Engineer: The target is a DUF3006 domain-containing protein from Eubacteriales: MKNLIIDRFESGFAICEGENGEFFGIDIKEVPQSAKEGSVLTINQEGQLTLNEEETKKRTQSIKGKMDKLKNKSRK

The starting binder is a nanobody: EVQLVESGGGLVQPGGSLRLSCAASGRTSILKSMAWFRQAPGQEREFVAGIVLSSGKTLYADSVRGRFTNSRDNSKNTLYLQMNSLRAEDTAVYYCAASRSYSGIILLTDSQYDYWGQGTLVTVSS

Here is the predicted structure of the unmutated complex.
Amino acid sequence: MKNLIIDRFESGFAICEGENGEFFGIDIKEVPQSAKEGSVLTINQEGQLTLNEEETKKRTQSIKGKMDKLKNKSRK
Amino acid sequence: EVQLVESGGGLVQPGGSLRLSCAASGRTSILKSMAWFRQAPGQEREFVAGIVLSSGKTLYADSVRGRFTNSRDNSKNTLYLQMNSLRAEDTAVYYCAASRSYSGIILLTDSQYDYWGQGTLVTVSS
């Protein structure tokens, strides 16, 4: 199982970065409809794609927590 | 197995055109995508254009979009790259690559491809 992060959409493809810095151009028809930039997709050994909502949430929540922490610091 | 043979390279003036061919032979039914890469002297090999074989859908690198066109013949054994409005920076050895992995996906990084041709040289010079 590999995690891919959607970097952008272009020309009917989702341009995704893999864990090792490799890039994939995934036909938009193969991408789950709820996926957007920053979504994490999982690809298995058979080439099947699924939206990794749990990992997408973790990454979104981690970024928000870091921003809130920085805001609190700047008040001092 | 699968063999890829490129042809159609040559010397052309800036603004000119060339058409590259990549003939695939052997067990070609296992292929899911094909792509063109290029490598200029002293540079890393870079993605140029790729095609999903099942649909014919093509993705182009930004540097060539609008100038280069991928296409195939009816047999789907030959991939073409029509190169128009050529520039000096297009000078490179052009490689054909093919993958048997991942339906509906174009692989944008050279290490992801299973099969490679030996390359054809394109020189754009006045």

Numbering each chain sequentially, without an antibody scheme, how does the binder sit?

Analyst: Its CDR3 runs along a target strand, with binder G104, I106 and L108 making backbone hydrogen bonds to target D27, G25 and F23. The loop's side chains cover hydrophobic target residues, including I15, F23, F24 and I26. From CDR2, V52, K57 and L59 gather around target F13. Binder K57 and R65 form salt bridges with target D27 and E10, though binder D62 also brings a like charge near E10. All structures and binding outcomes here are computed predictions, not measurements.

Engineer: What does I105D in CDR3 do?

Analyst: Predicted binding is greatly reduced. The isoleucine lies against target F24 and I26. Aspartate keeps only I26 and sits near the negative target E30, while binder L108 loses target I15. Trading hydrophobic contact for charge repulsion probably explains the drop, and I105 stays.

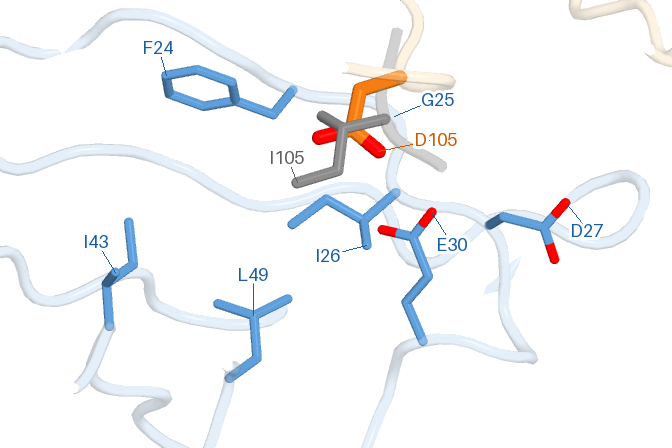
I105D beside target F24, I26 and E30, with the old side chain gray, the new one orange and target residues blue. These views use one predicted model apiece and draw its polar contacts as dashes; the text goes by what most predictions agree on, which may be fewer bonds.

Engineer: And S111Y, further along CDR3?

Analyst: That mutant ranks better and becomes the working design. Serine has no lasting contact with the target, whereas tyrosine rests against target E22 and hydrogen-bonds to the backbone of target N20. The longer side chain seems to reach surface that serine cannot.

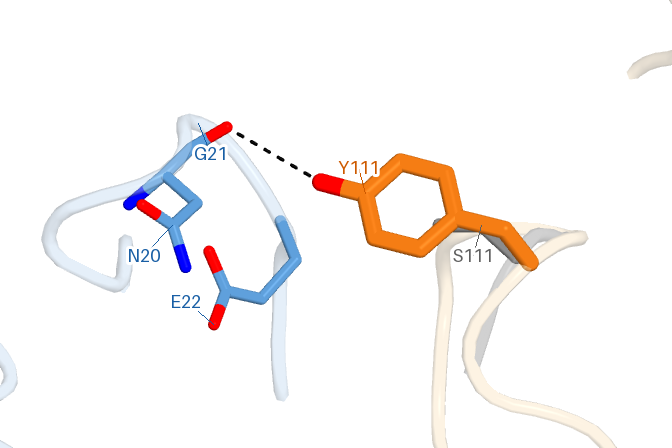
S111Y near target N20, G21 and E22, with the old binder laid onto the new pose.

Engineer: How about V52E in CDR2?

Analyst: Predicted binding is essentially unchanged, so valine is kept. Glutamate gives up valine's contact with target F13 and finds no stable partner, and binder K57 loses its packing and hydrogen bond with target G12. The contacts don't explain why these losses cost so little.

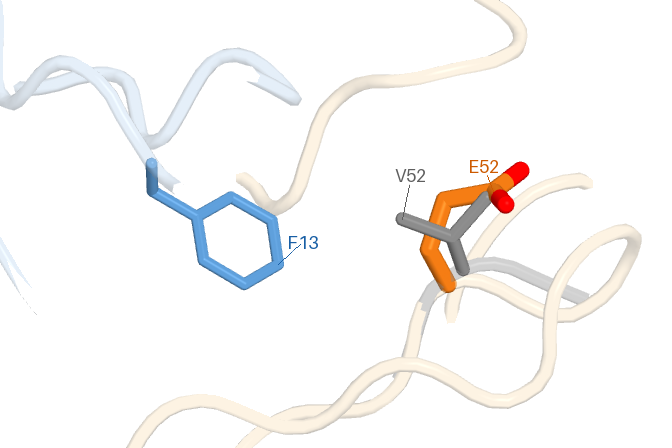
V52E beside target F13.

Engineer: What happens with G104Y in CDR3?

Analyst: Predicted binding is improved, and the change joins the working design. Glycine offers only its backbone bond to target D27. Tyrosine preserves that, lies against target I26, E30, G47 and L49, and hydrogen-bonds to the G47 backbone. Covering this partly hydrophobic patch apparently outweighs binder Y102 losing touch with target F24.

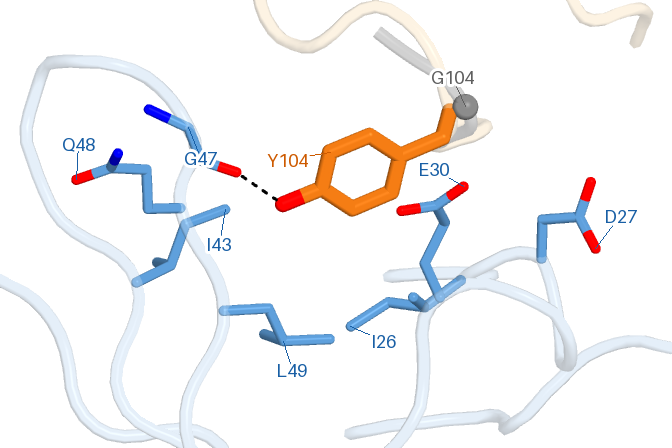
G104Y among target I26, D27, E30, G47 and L49.

Engineer: What about I30S/T109S, in CDR1 and CDR3?

Analyst: The pair ranks worse and is dropped. Binder position 30 has no persistent contact either way. T109 packs against target E22 and hydrogen-bonds to the backbone of target F23, but serine only grazes them. Binder Y104 also loses its packing with target G47 and L49. Threonine's methyl group may help seat the loop, though this mutant doesn't separate the changes.

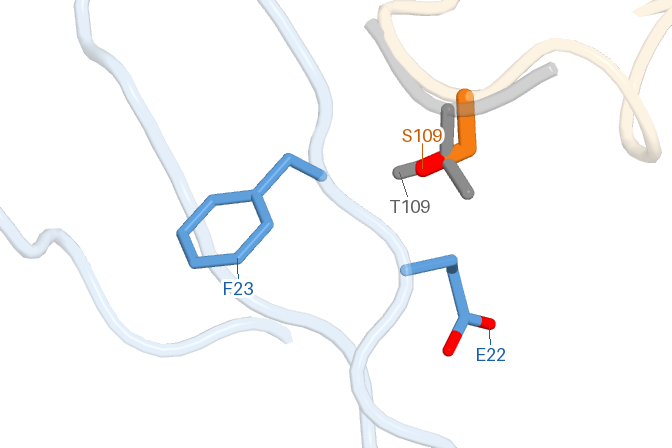
T109S beside target E22 and F23.

Engineer: How does L108W in CDR3 fare?

Analyst: It ranks far worse, so leucine remains. L108 fits against target I15, F23 and F24 while its backbone pairs with F23. The tryptophan mutant cannot be placed reliably, so its contacts are unknown. The bulky ring may be too large to allow that strand pairing.

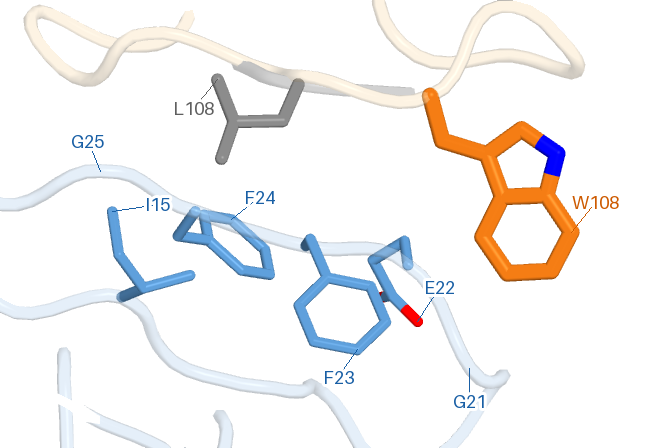
L108W near target I15, F23 and F24, with the mutant laid onto the earlier design's pose.

Engineer: And L59T/Y102T, in CDR2 and CDR3?

Analyst: Predicted binding is sharply reduced, and neither change is kept. L59 spans target F13 and I15, while threonine reaches only F13. Y102 leans on target I43 and G47, while its replacement just brushes G47. Binder I105 loses target I26 as well. Both smaller side chains probably leave hydrophobic surface uncovered, but their shares of the loss are unknown.

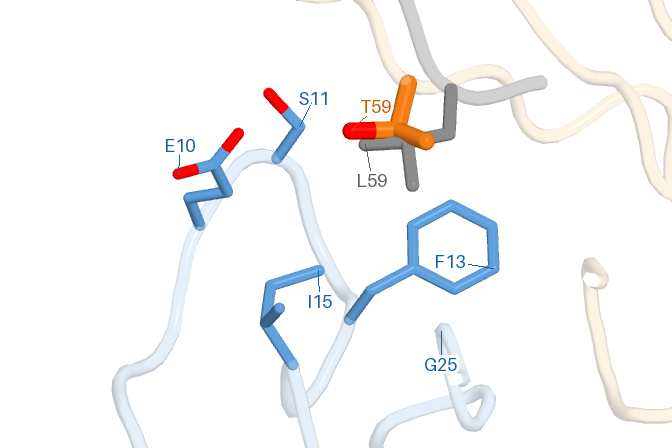
L59T near target F13 and I15.

Engineer: What comes of I30S/V52L, in CDR1 and CDR2?

Analyst: This mutant ranks better, and both changes enter the working design. Binder position 30 still makes no lasting contact, and leucine meets target F13 just as valine does. Its extra reach may give a snugger fit against the ring, but the contact partners are the same, and neither change can take the credit alone.

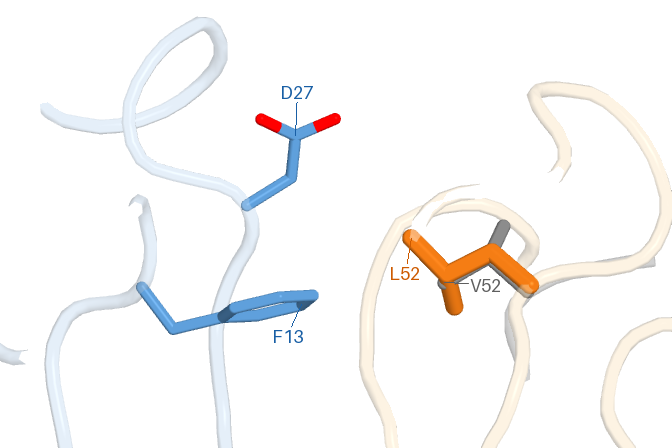
V52L beside target F13 and D27.

Engineer: What does L52Y do at that CDR2 position?

Analyst: It ranks far worse, and leucine stays. Tyrosine keeps the contact with target F13 and adds packing and a hydrogen bond with target D27, so the contacts alone don't account for the result. Perhaps the ring crowds the site, or burying its hydroxyl costs more than the bond returns.

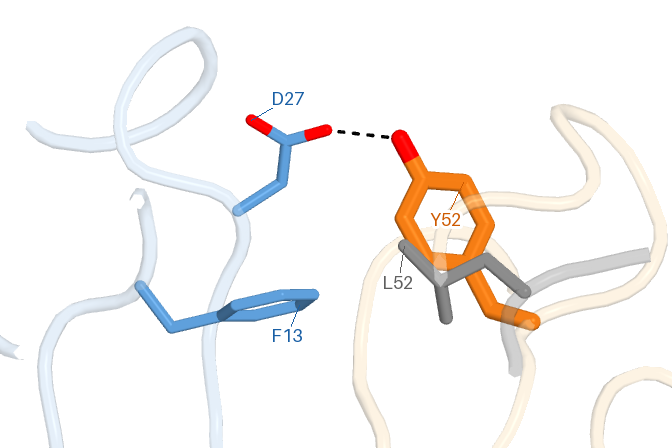
L52Y beside target F13 and D27.

Engineer: And T58A, also in CDR2?

Analyst: It ranks about level with the working design, which keeps threonine. Either residue only skims target F13, so there seems to be little interaction to lose.

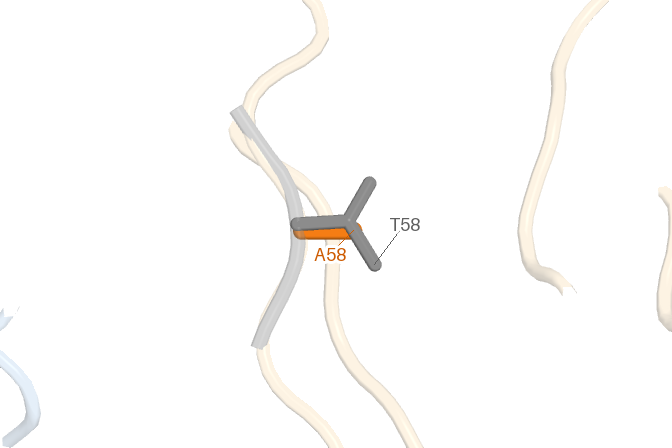
T58A, with no target residue close enough to be drawn.

Engineer: How does Y104G/L107I in CDR3 compare?

Analyst: Predicted binding is reduced, so the pair is set aside. Glycine retains the backbone bond to target D27 but gives up tyrosine's contacts with target I26, E30, G47 and L49. Binder position 107 touches target F24 with either side chain. Elsewhere, binder Y102 loses target G47, and binder Y111 loses target E22. The earlier gain from G104Y alone suggests that removing the ring matters, although L107I may contribute.

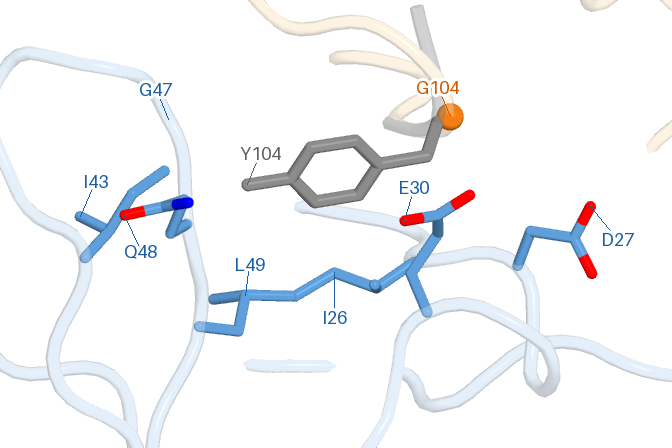
Y104G among target I26, D27, E30, G47 and L49.

Engineer: What about Y111W in CDR3?

Analyst: Predicted binding is about the same, and tyrosine is retained. In the current working design, Y111 rests on target E22 without its earlier hydrogen bond to target N20. Tryptophan touches both residues, while binder Y102 loses target G47. That gain and loss may offset each other.

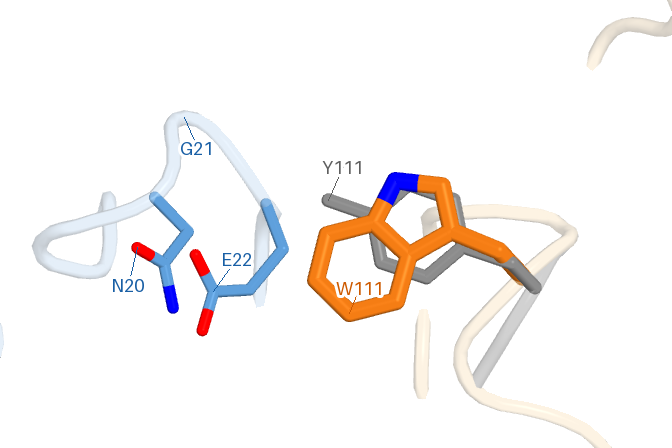
Y111W near target N20, G21 and E22.

Engineer: And Y111F?

Analyst: The ranking is effectively unchanged, so Y111 stays. Phenylalanine lies against target E22 as tyrosine does, and binder Q112 gains a hydrogen bond to the backbone of target F23. With all three aromatics ranking alike, the ring appears to matter more than the hydroxyl.

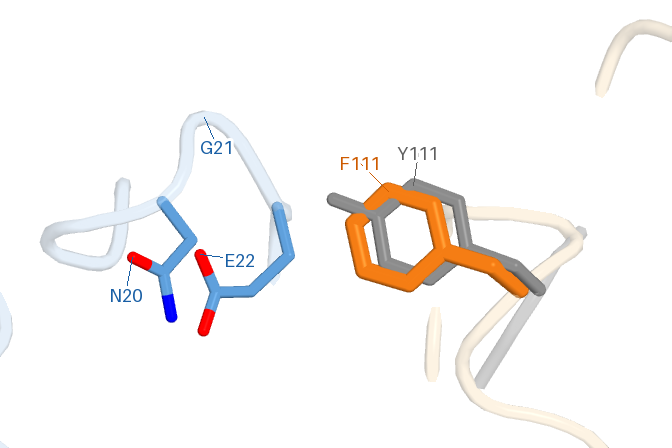
Y111F near target N20, G21 and E22.

Engineer: What does T58S in CDR2 give?

Analyst: Predicted binding is practically unchanged, and the change isn't adopted. Serine, like threonine and alanine, makes only glancing contact with target F13, which fits a side chain with little role at the interface.

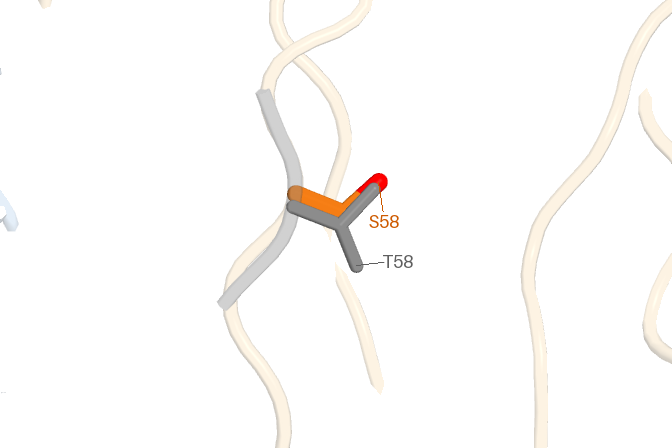
T58S, with no target residue near enough to be drawn.

Engineer: How about L52A in the same loop?

Analyst: That mutant ranks far worse, leaving leucine in place. Alanine loses the contact with target F13, probably because it is too short. Yet glutamate also loses that contact and ranks level with valine in an earlier design, so F13 packing cannot be the whole explanation. Side-chain size may also affect how CDR2 holds its shape.

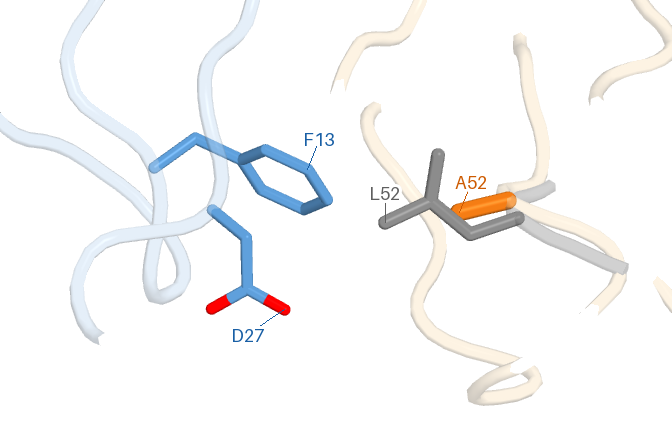
L52A beside target F13 and D27.

Engineer: What happens with Y104W/L108V in CDR3?

Analyst: Predicted binding is greatly reduced, and both changes are discarded. Tryptophan contacts target L4, F24, I26, I43 and L49 and hydrogen-bonds to target E30, but tyrosine's bonds to target D27 and G47 are gone. Valine still touches target F23, but loses the backbone bond to it and the packing with target I15 and F24. Binder I105 also loses target I26. Disrupted pairing at both ends of the strand is a plausible cause, though neither change is isolated.

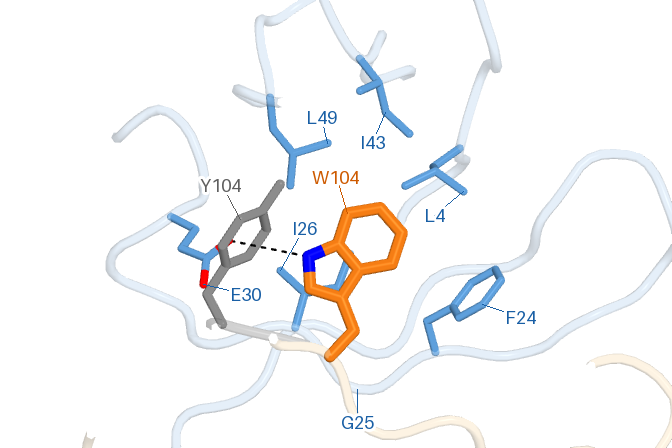
Y104W among target L4, F24, I26, E30, I43 and L49, with the old binder laid onto the new pose.

Engineer: And L108K in CDR3?

Analyst: It ranks far worse, so L108 is kept. No dependable bound arrangement emerges for this mutant. Lysine would put a charge where leucine meets target I15, F23 and F24, and that hydrophobic surface probably offers nothing to compensate for burying it.

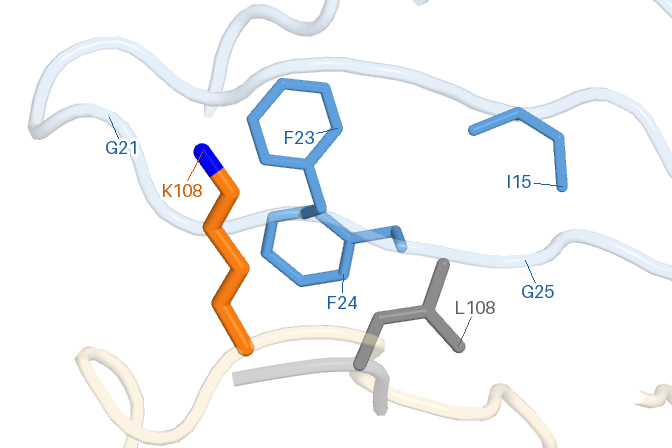
L108K near target I15, F23 and F24, with the mutant laid onto the earlier design's pose.

Engineer: Which design ranks best overall?

Analyst: The one carrying I30S/V52L/G104Y/S111Y, which ranks far better than the start and has a confidently predicted interface: EVQLVESGGGLVQPGGSLRLSCAASGRTSSLKSMAWFRQAPGQEREFVAGILLSSGKTLYADSVRGRFTNSRDNSKNTLYLQMNSLRAEDTAVYYCAASRSYSYIILLTDYQYDYWGQGTLVTVSS

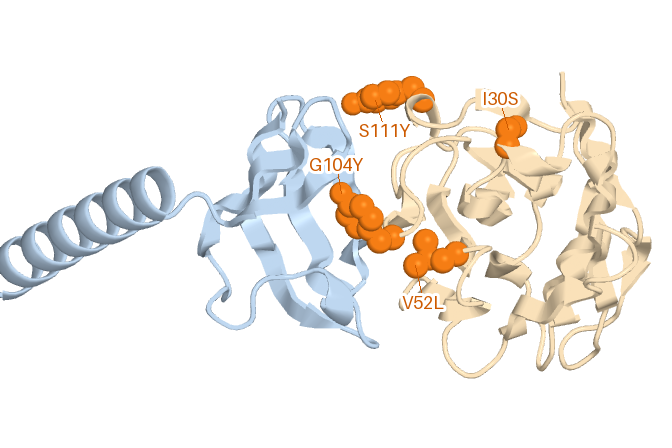
The whole final complex, with the target pale blue, the binder pale orange and the side chains that differ from the start as orange spheres.

Engineer: So what does this target want from a binder?

Analyst: The predictions favor a CDR3 whose backbone pairs with target F23, G25 and D27 and whose side chains cover the neighboring hydrophobic surface. On the binder, that means isoleucine at 105, leucine at 108, and tyrosine at 104 to reach the patch around target I26, G47 and L49. An aromatic at 111 suits target E22, with little preference among the rings tried.

Beside target F13, the favored design has a medium-sized aliphatic residue, leucine, at binder position 52, where alanine and tyrosine both rank far worse. Binder L59, Y102 and T109 look worth preserving, though that evidence comes from paired changes. Position 58 tolerates small substitutions, and S30 has no demonstrated benefit of its own.

The predictions argue against aspartate at binder position 105, near target E30, against tryptophan or lysine at 108, and against changes that add side-chain contacts while giving up the backbone pairing.